Mutations in a nanobody against a Planctomycetota BON domain-containing protein

The surface that the nanobody covers on this Planctomycetota BON domain-containing protein comprises one face of a helix, the loop after it and the exposed edge of a β-strand. All structures and outcomes here come from computation, and none from an assay.

Target sequence: MLGKQGIPDKVLQKKVNQRLVRAGLGSGCSIAATVRNGQVTLSGMLQRDNQRRAVLRAASGVDGVKQVVDQLKVQIRKTYGKG

Starting nanobody (VHH): QVQLVESGGGLVQAGGSLRLSCAASGFPLGIGSERWYRQAPGKEREWVAAIDDDDGNTYYADSVKGRFTISRDNAKNTVYLQMNSLKPEDTAVYYCNVIAYESRTTLTKYWGQGTQVTVSA

Modelled complex:
């Protein structure tokens, strides 16, 4: 083993969280990121499915992230008269 | 299978131009951010340029601003780096970096093999 091989998970998690805040997802989304050895797992709730791409891209763009695992769910909304 | 093939490198005189290409197969570009990095001998790999998927905004390292332009052609599934006003300091192996789905729920960063750019005085 080795020379230093990777950013500490806590440092990378902070960077990912900051990037997600800057992504401007707005209210109604609750997103958690957990980081292990360059792999970021995103979980929580999105308001709309079309927000998924922005979240995944924001996390993937952080230096040190090798992989993003998408465990995000879209909030289920009941609409009166829904077919 | 994901593949990235870089091309367009070579030997060029200072002040000259080159256009690098990174052709992707196995997945469509435009899902995330496409980036160029470079690595000079004995130095760490450094970021050069990026193009965002959402609005096509481009971003550049200070050392290349005004000289390099990143672009993407989705129909050809290719990202480009136009390099103008080249300097000997630009000599490096240039790598493209893209984000692709490895599975329905997993995005992975992939790197090309690199293409050598050598700028002579």
């Amino acid at each position: 083993m080795l020379g230093k091989q990777g950013i500490p998970d806590k440092v990378l998690q902070k960077k990912v969280n900051q990037r997600l805040v800057r992504a401007g997802l707005g209210s109604g989304c609750s997103i958690a990121a957990t980081v292990r050895n360059g792999q970021v797992t995103l979980s929580g709730m999105l308001q709309r499915d079309n927000q998924r791409r922005a979240v995944l891209r924001a996390a993937s763009g952080v230096d040190g992230v090798k992989q993003v695992v998408d465990q995000l769910k879209v909030q289920i909304r009941k609409t009166y008269g829904k077919g | 299978q994901v593949q990235l093939v870089e091309s367009g490198g070579g030997l060029v005189q200072a002040g000259g131009s080159l256009r690098l290409s990174c052709a992707a197969s196995g997945f469509p570009l435009g899902i995330g951010s496409e980036r160029w990095y470079r690595q000079a001998p004995g130095k760490e790999r450094e970021w050069v340029a990026a193009i965002d998927d959402d609005d096509g905004n481009t971003y550049y390292a200070d050392s290349v601003k005004g000289r390099f332009t990143i672009s993407r052609d989705n129909a050809k599934n290719t990202v480009y780096l136009q390099m103008n006003s080249l300097k000997p300091e630009d000599t490096a192996v240039y790598y493209c970096n893209v984000i692709a789905y490895e599975s329905r729920t997993t995005l992975t960063k992939y790197w090309g093999q690199g293409t050598q750019v050598t700028v002579s005085a």

Residues are numbered sequentially along each chain, without an antibody scheme. In the starting design, CDR3 runs along the strand, with binder T105, L107 and K109 making backbone hydrogen bonds to target D70, V68 and K66, respectively. In CDR2, binder D52, D53 and D54 form salt bridges with target R53 or R57 on the helix. All mutations are in the binder. Each variant is built on and compared with the working design, the best one so far.

1. D54→Y + T105→Y + L107→Y is expected to hurt. In the starting design, binder D54 pairs with target R57, while T105 and L107 sit against target D70 and L56. The variant cannot be placed reliably on the target, so its contacts are unknown. Losing a salt bridge and crowding the strand with rings are both plausible causes.

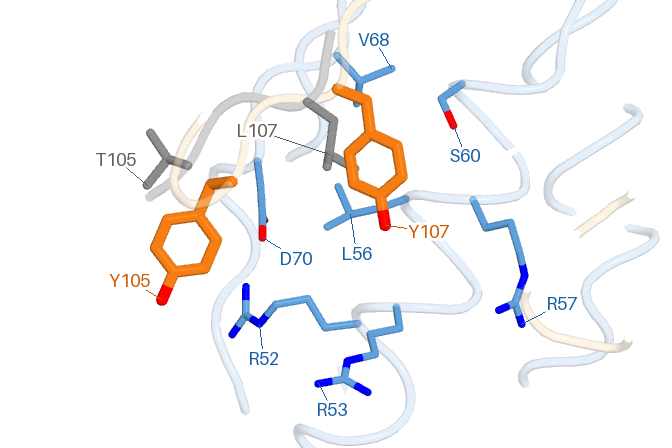
Binder L107→Y and T105→Y near target L56, V68 and D70, with old side chains in gray, new ones in orange and target residues in blue. Here and below, any dashes link polar atoms that lie close in one sampled model; the text goes by what most predictions agree on, which may be fewer bonds.

2. T105→V + T106→S + K109→W is also expected to hurt. The CDR3 threonines originally rest on target D70 and Q67, and binder K109 donates hydrogen bonds to the backbone of target S60, V62 and V65. No dependable pose emerges. A lysine amine suits the carbonyls exposed at the end of a helix, and a rigid tryptophan probably cannot take its place.

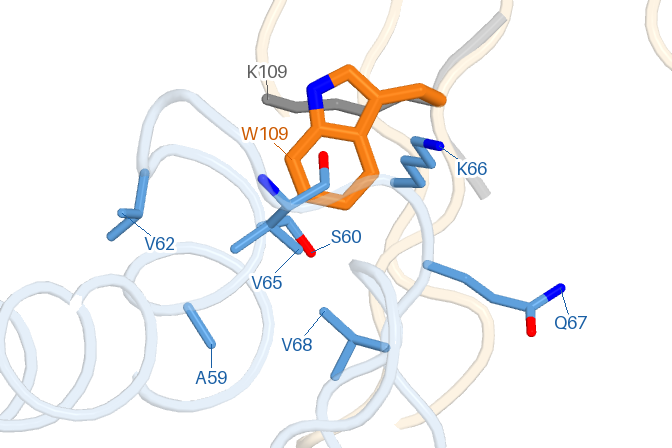
Binder K109→W near target S60, V62, V65 and K66, with the variant superposed on the earlier pose.

3. G32→F + D53→Y + N57→R is expected to help. In CDR1, G32 only grazes target R57, whereas F32 lies against target R53, L56 and R57. Binder Y53 gives up the aspartate's salt bridge to target R53 and its contact with target R57, but rests on the former arginine. The binder's new R57 has no stable partner, and T108 gains packing against target Q67. Aromatic rings suit leucine and the long stems of arginines, which may explain the gain. This variant becomes the working design.

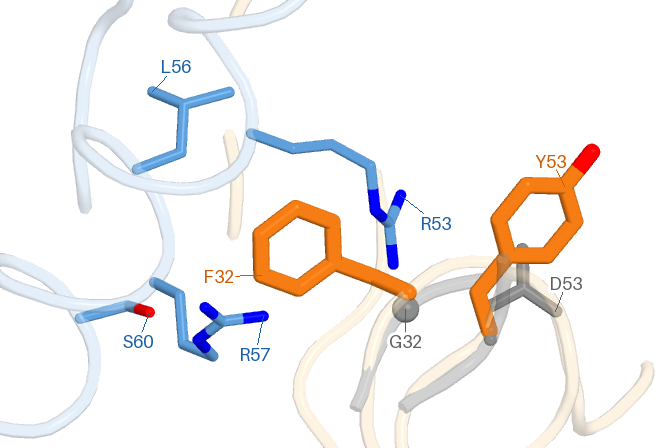
Binder G32→F and D53→Y beside target R53, L56 and R57, with the earlier binder superposed on the variant's pose.

4. With R35→S + T105→I + T108→V, little change is expected. Binder R35, in CDR1, only brushes the target helix by this stage, so serine gives up little. I105 keeps the backbone bond to target D70 and adds packing there. V108 still touches target Q67 but lacks the hydroxyl to bond with it, and binder E102 loses its bond to Q67 too. Gains and losses may cancel, and the mutations are not kept.

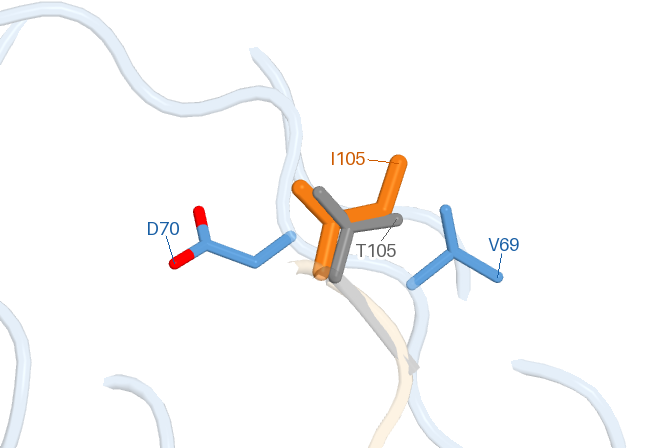
Binder T105→I beside target V69 and D70.

5. D52→S + T106→N + K109→Y is expected to hurt badly. It removes the salt bridge from binder D52 to target R57, alters the residue lying on target Q67 and takes the amine away from the target loop. The variant's position is too uncertain to give new contacts. Replacement of K109 is a feature shared with variant 2, but the other mutations may contribute.

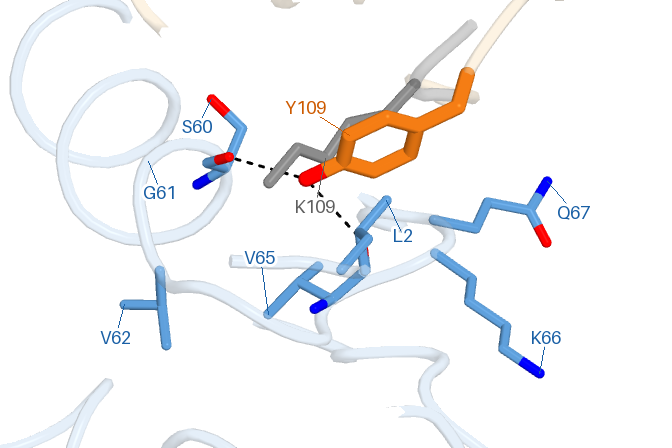
Binder K109→Y near target S60, V62, V65 and K66.

6. Three CDR3 mutations, T105→V + T106→I + T108→I, are together expected to hurt. V105 adds packing against target D70, I106 and I108 stay on target Q67, and binder L107 gains contact with target V68. However, the hydrogen bonds from binder positions 102 and 108 to Q67 disappear. This polar strand surface seems to gain little from extra hydrocarbon. Variant 4 loses the same bonds without a penalty, so their loss is not the whole explanation.

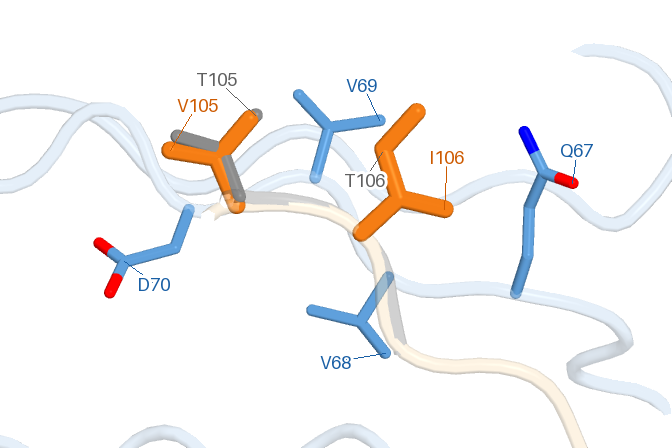
Binder T105→V and T106→I along target Q67, V68, V69 and D70.

7. The pair D54→I + T108→S is expected to hurt. Binder D54 only skims target R53 in the working design, and I54 lies against both target R53 and R57. S108 keeps the hydrogen bond to target Q67 but loses the packing that threonine provides. The missing methyl group, or one acid fewer near the arginines, could be the cost, and the contacts do not settle which.

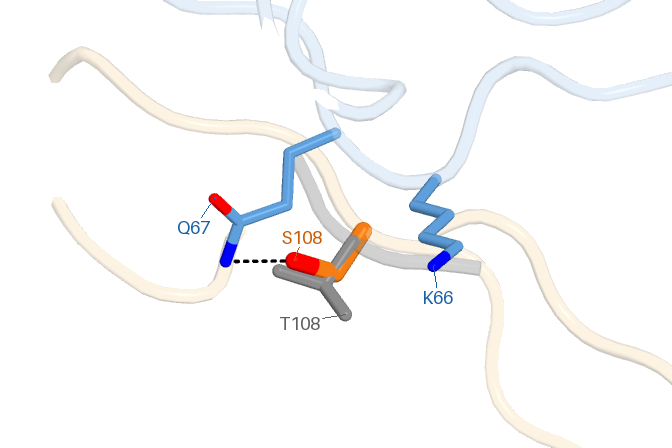
Binder T108→S beside target K66 and Q67.

8. For F32→Y + T108→L, the expectation is that it hurts severely. Before mutation, binder F32 nestles among target R53, L56 and R57, and T108 bonds to target Q67. Afterwards no reliable complex is obtained. The tyrosine hydroxyl may lack room or a partner against the helix, and leucine offers the glutamine no side-chain hydrogen bond.

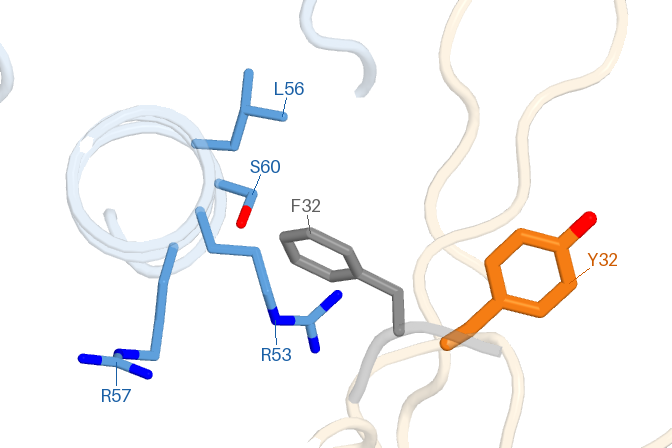
Binder F32→Y near target R53, L56 and R57, with the variant superposed on the earlier pose.

9. R35→K + T106→F + T108→D is likewise expected to hurt greatly. Binder R35 has only marginal contacts to lose, whereas both threonines lie against target Q67. The variant has no well-defined pose. A large ring and a charged group may fit poorly where small, β-branched residues favor an extended backbone.

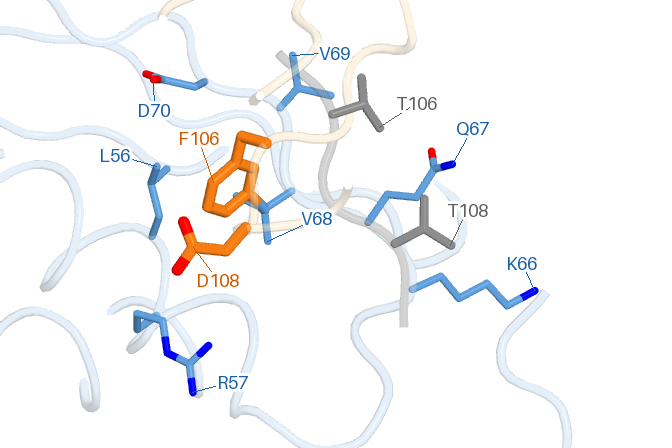
Binder T106→F and T108→D near target K66, Q67, V68 and V69.

10. R35→K + L107→M is expected to make no real difference. Binder K35 just reaches target G61. Like leucine, M107 touches target L56 and bonds to the backbone of target V68, and it also packs against V68, while binder T108 loses its packing on target Q67. A flexible hydrophobic chain appears acceptable here. The tolerance of K35 also points to the CDR3 mutations as the problem in variant 9. The working design is unchanged.

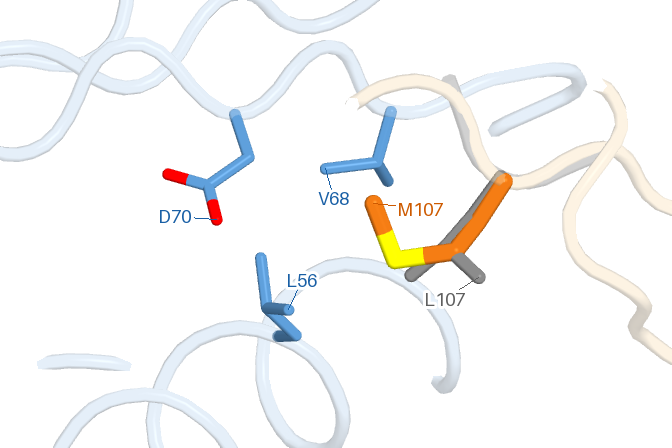
Binder L107→M beside target L56, V68 and D70.

11. R35→S + T105→I + L107→K is expected to hurt heavily. The contacts of binder T105 with target D70, and of L107 with target L56 and V68, cannot be followed because the variant's placement is unreliable. Since the first two mutations are tolerated in variant 4, L107→K is the likeliest cause. It would put a charge on the hydrophobic patch between helix and strand.

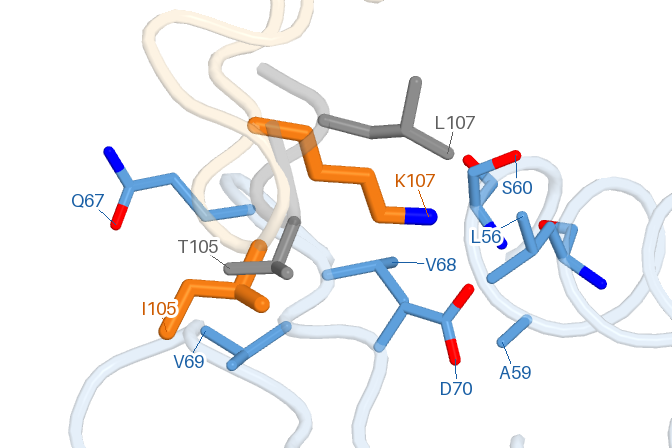
Binder L107→K and T105→I near target L56, V68 and D70, with the variant superposed on the earlier pose.

12. Within CDR3, I99→V + L107→I + K109→D is expected to hurt a great deal. It shortens the side chain on target S60, moves the branch point of the one on target L56 and reverses the charge facing the target loop. No trustworthy pose results. The reversal is the strongest suspect, because a carboxylate would repel the carbonyls that lysine bonds to.

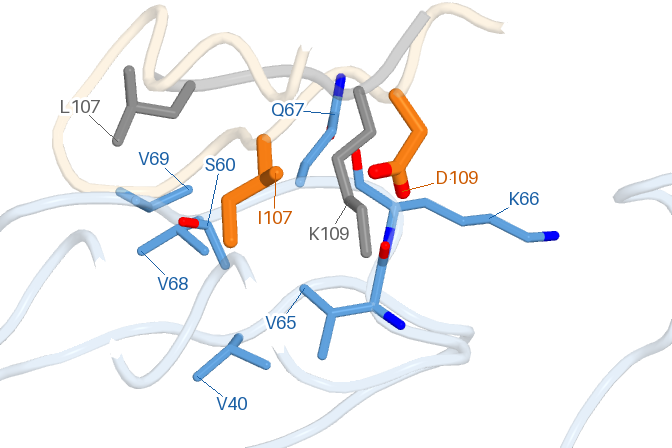
Binder K109→D and L107→I near target S60, V65, K66 and V68, with the variant superposed on the earlier pose.

13. Y101→V + T106→M is expected to hurt. Binder Y101, in CDR3, grazes target L56, and V101 keeps no regular contact. M106 remains on target Q67, and binder L107 gains packing against target V68. However, binder I99 leaves target S60 and E102 loses its bond to Q67, which suggests that CDR3 sits less well as a whole.

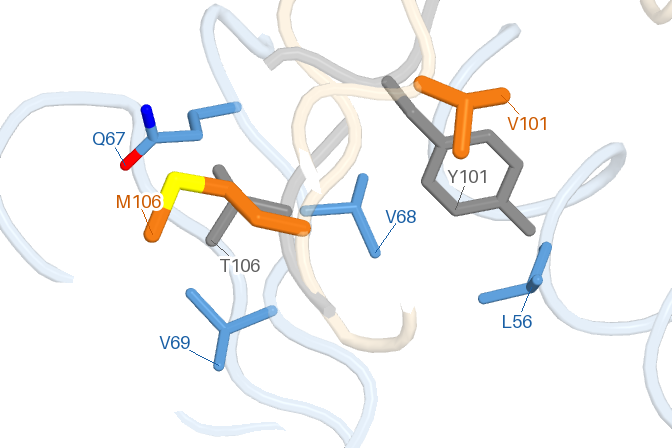
Binder T106→M and Y101→V near target L56, Q67, V68 and V69.

14. F32→Y + T106→P + T108→R is expected to hurt markedly. It alters the ring on the target helix and both threonines on target Q67, and the resulting complex is too uncertain to interpret. Proline tends to disrupt strands, and arginine brings a like charge near target K66. F32→Y recurs from variant 8 with a similar outcome, but position 108 changes both times.

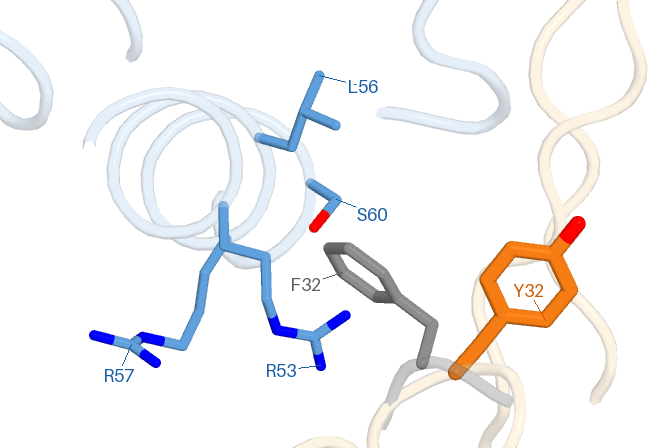
Binder F32→Y near target R53, L56 and R57, shown with the variant laid over the earlier pose.

15. L29→F + Y101→F is expected to help greatly. Binder position 29, in CDR1, has no persistent target contact before or after, and F101 loses the tyrosine's faint touch on target L56. The gains lie elsewhere: binder D54 packs and forms a salt bridge with target R53, and K109 packs against target V65. The mutated residues' own contacts do not explain the result, and they may act by shaping the loops. This variant becomes the working design.

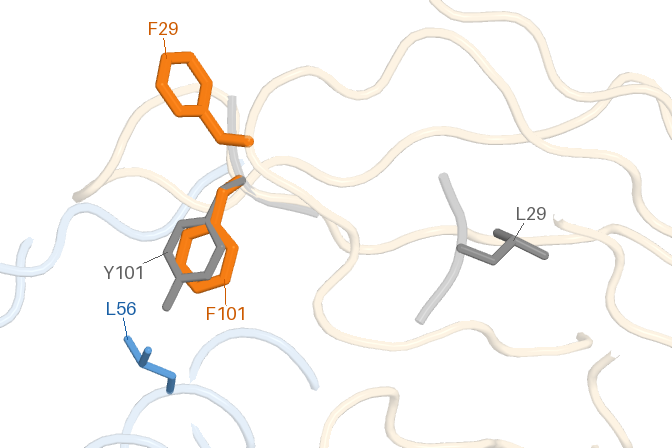
Binder Y101→F and L29→F, shown with target L56.

16. D52→W + D54→P + F101→I is expected to help. Binder W52 and P54 stay against target R57 and R53, respectively, without the aspartates' salt bridges. Position 101 remains off the target. Binder F32 loses a backbone bond to target R53, and T108 loses packing on target Q67. A broad indole suits an arginine side chain and proline may stiffen CDR2, which could outweigh these losses. All three mutations enter the working design.

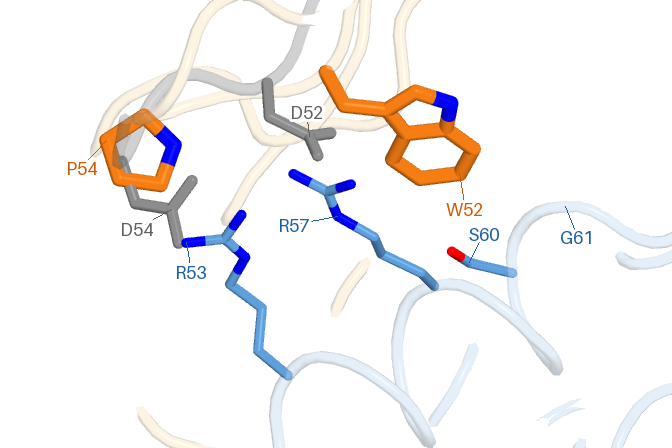
Binder D52→W and D54→P beside target R53 and R57.

17. P54→S + D55→N + K109→R is expected to hurt substantially. Binder S54 still touches target R53, but N55 loses the salt bridge that D55 makes with target R57. R109 preserves the lysine's hydrogen bonds, while its packing shifts from target V65 to K66. The lost charge pair is the clearest change, although a looser CDR2 or the bulkier arginine may also matter.

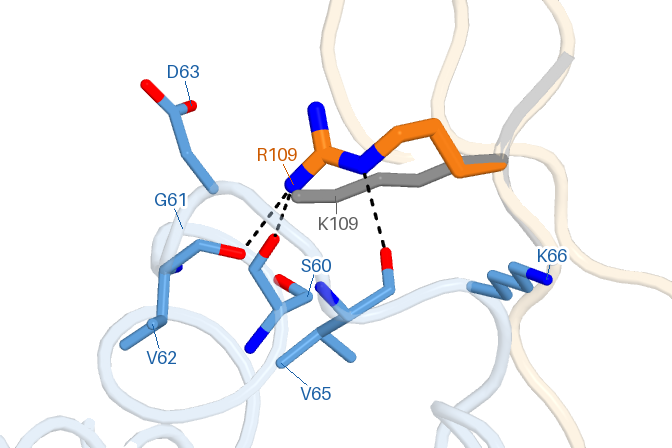
Binder K109→R near target S60, V62, V65 and K66.

18. Y59→D + T106→S is expected to hurt. Binder Y59, in CDR2, skims target R57, and D59 makes no lasting contact. S106 only brushes the strand where threonine rests on target Q67, and binder T108 loses its bond to Q67. The binder's R57 also comes close to the target's R57. A looser strand contact and charge repulsion are both plausible causes.

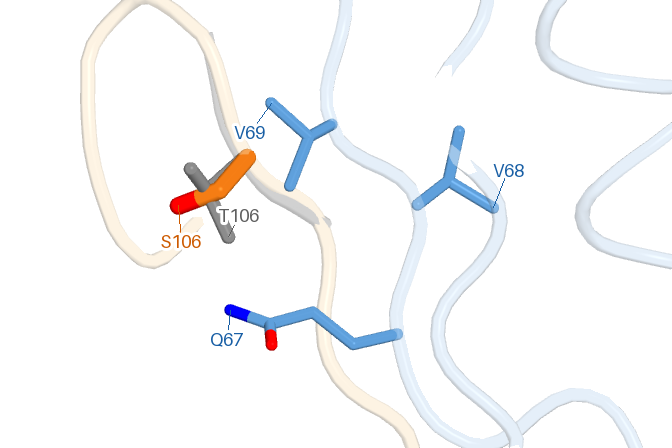
Binder T106→S beside target Q67, V68 and V69.

The best design is variant 16, which carries L29→F + G32→F + D52→W + D53→Y + D54→P + N57→R + Y101→I relative to the start. It is predicted to be far better than the starting design, with a confidently modelled interface.

Final sequence: QVQLVESGGGLVQAGGSLRLSCAASGFPFGIFSERWYRQAPGKEREWVAAIWYPDGRTYYADSVKGRFTISRDNAKNTVYLQMNSLKPEDTAVYYCNVIAIESRTTLTKYWGQGTQVTVSA

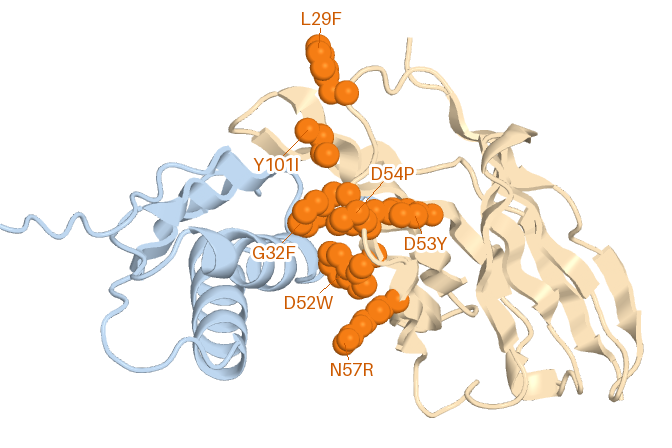
The final complex, with the target in pale blue, the binder in pale orange and side chains that differ from the start as orange spheres.

The predictions favor a binder that pairs with the target strand and covers the adjacent helix, although no mutation is tested alone. On the strand, binder positions 105, 107 and 109 supply the backbone bonds. Lysine is favored at 109, facing the backbone of target S60, V62 and V65, and leucine or methionine at 107, against target L56. Threonines at 106 and 108 suit target Q67, while 105 can accept isoleucine.

On the helix, the predictions favor ring-shaped side chains against target R53, L56 and R57, namely binder F32, W52 and P54, with an acid at 55 to pair with target R57. Binder I99 rests on target S60. At the periphery, binder R35, which tolerates substitution, meets target G61, and framework Y37 and Y95 reach target D63 and M1. Residues off the interface, at binder 29 or 101, also appear to matter. The changes to avoid are those recurring in disfavored variants: replacing K109 or T106, placing a charge or ring at 107, putting a larger or charged residue at 108, and adding a hydroxyl to F32.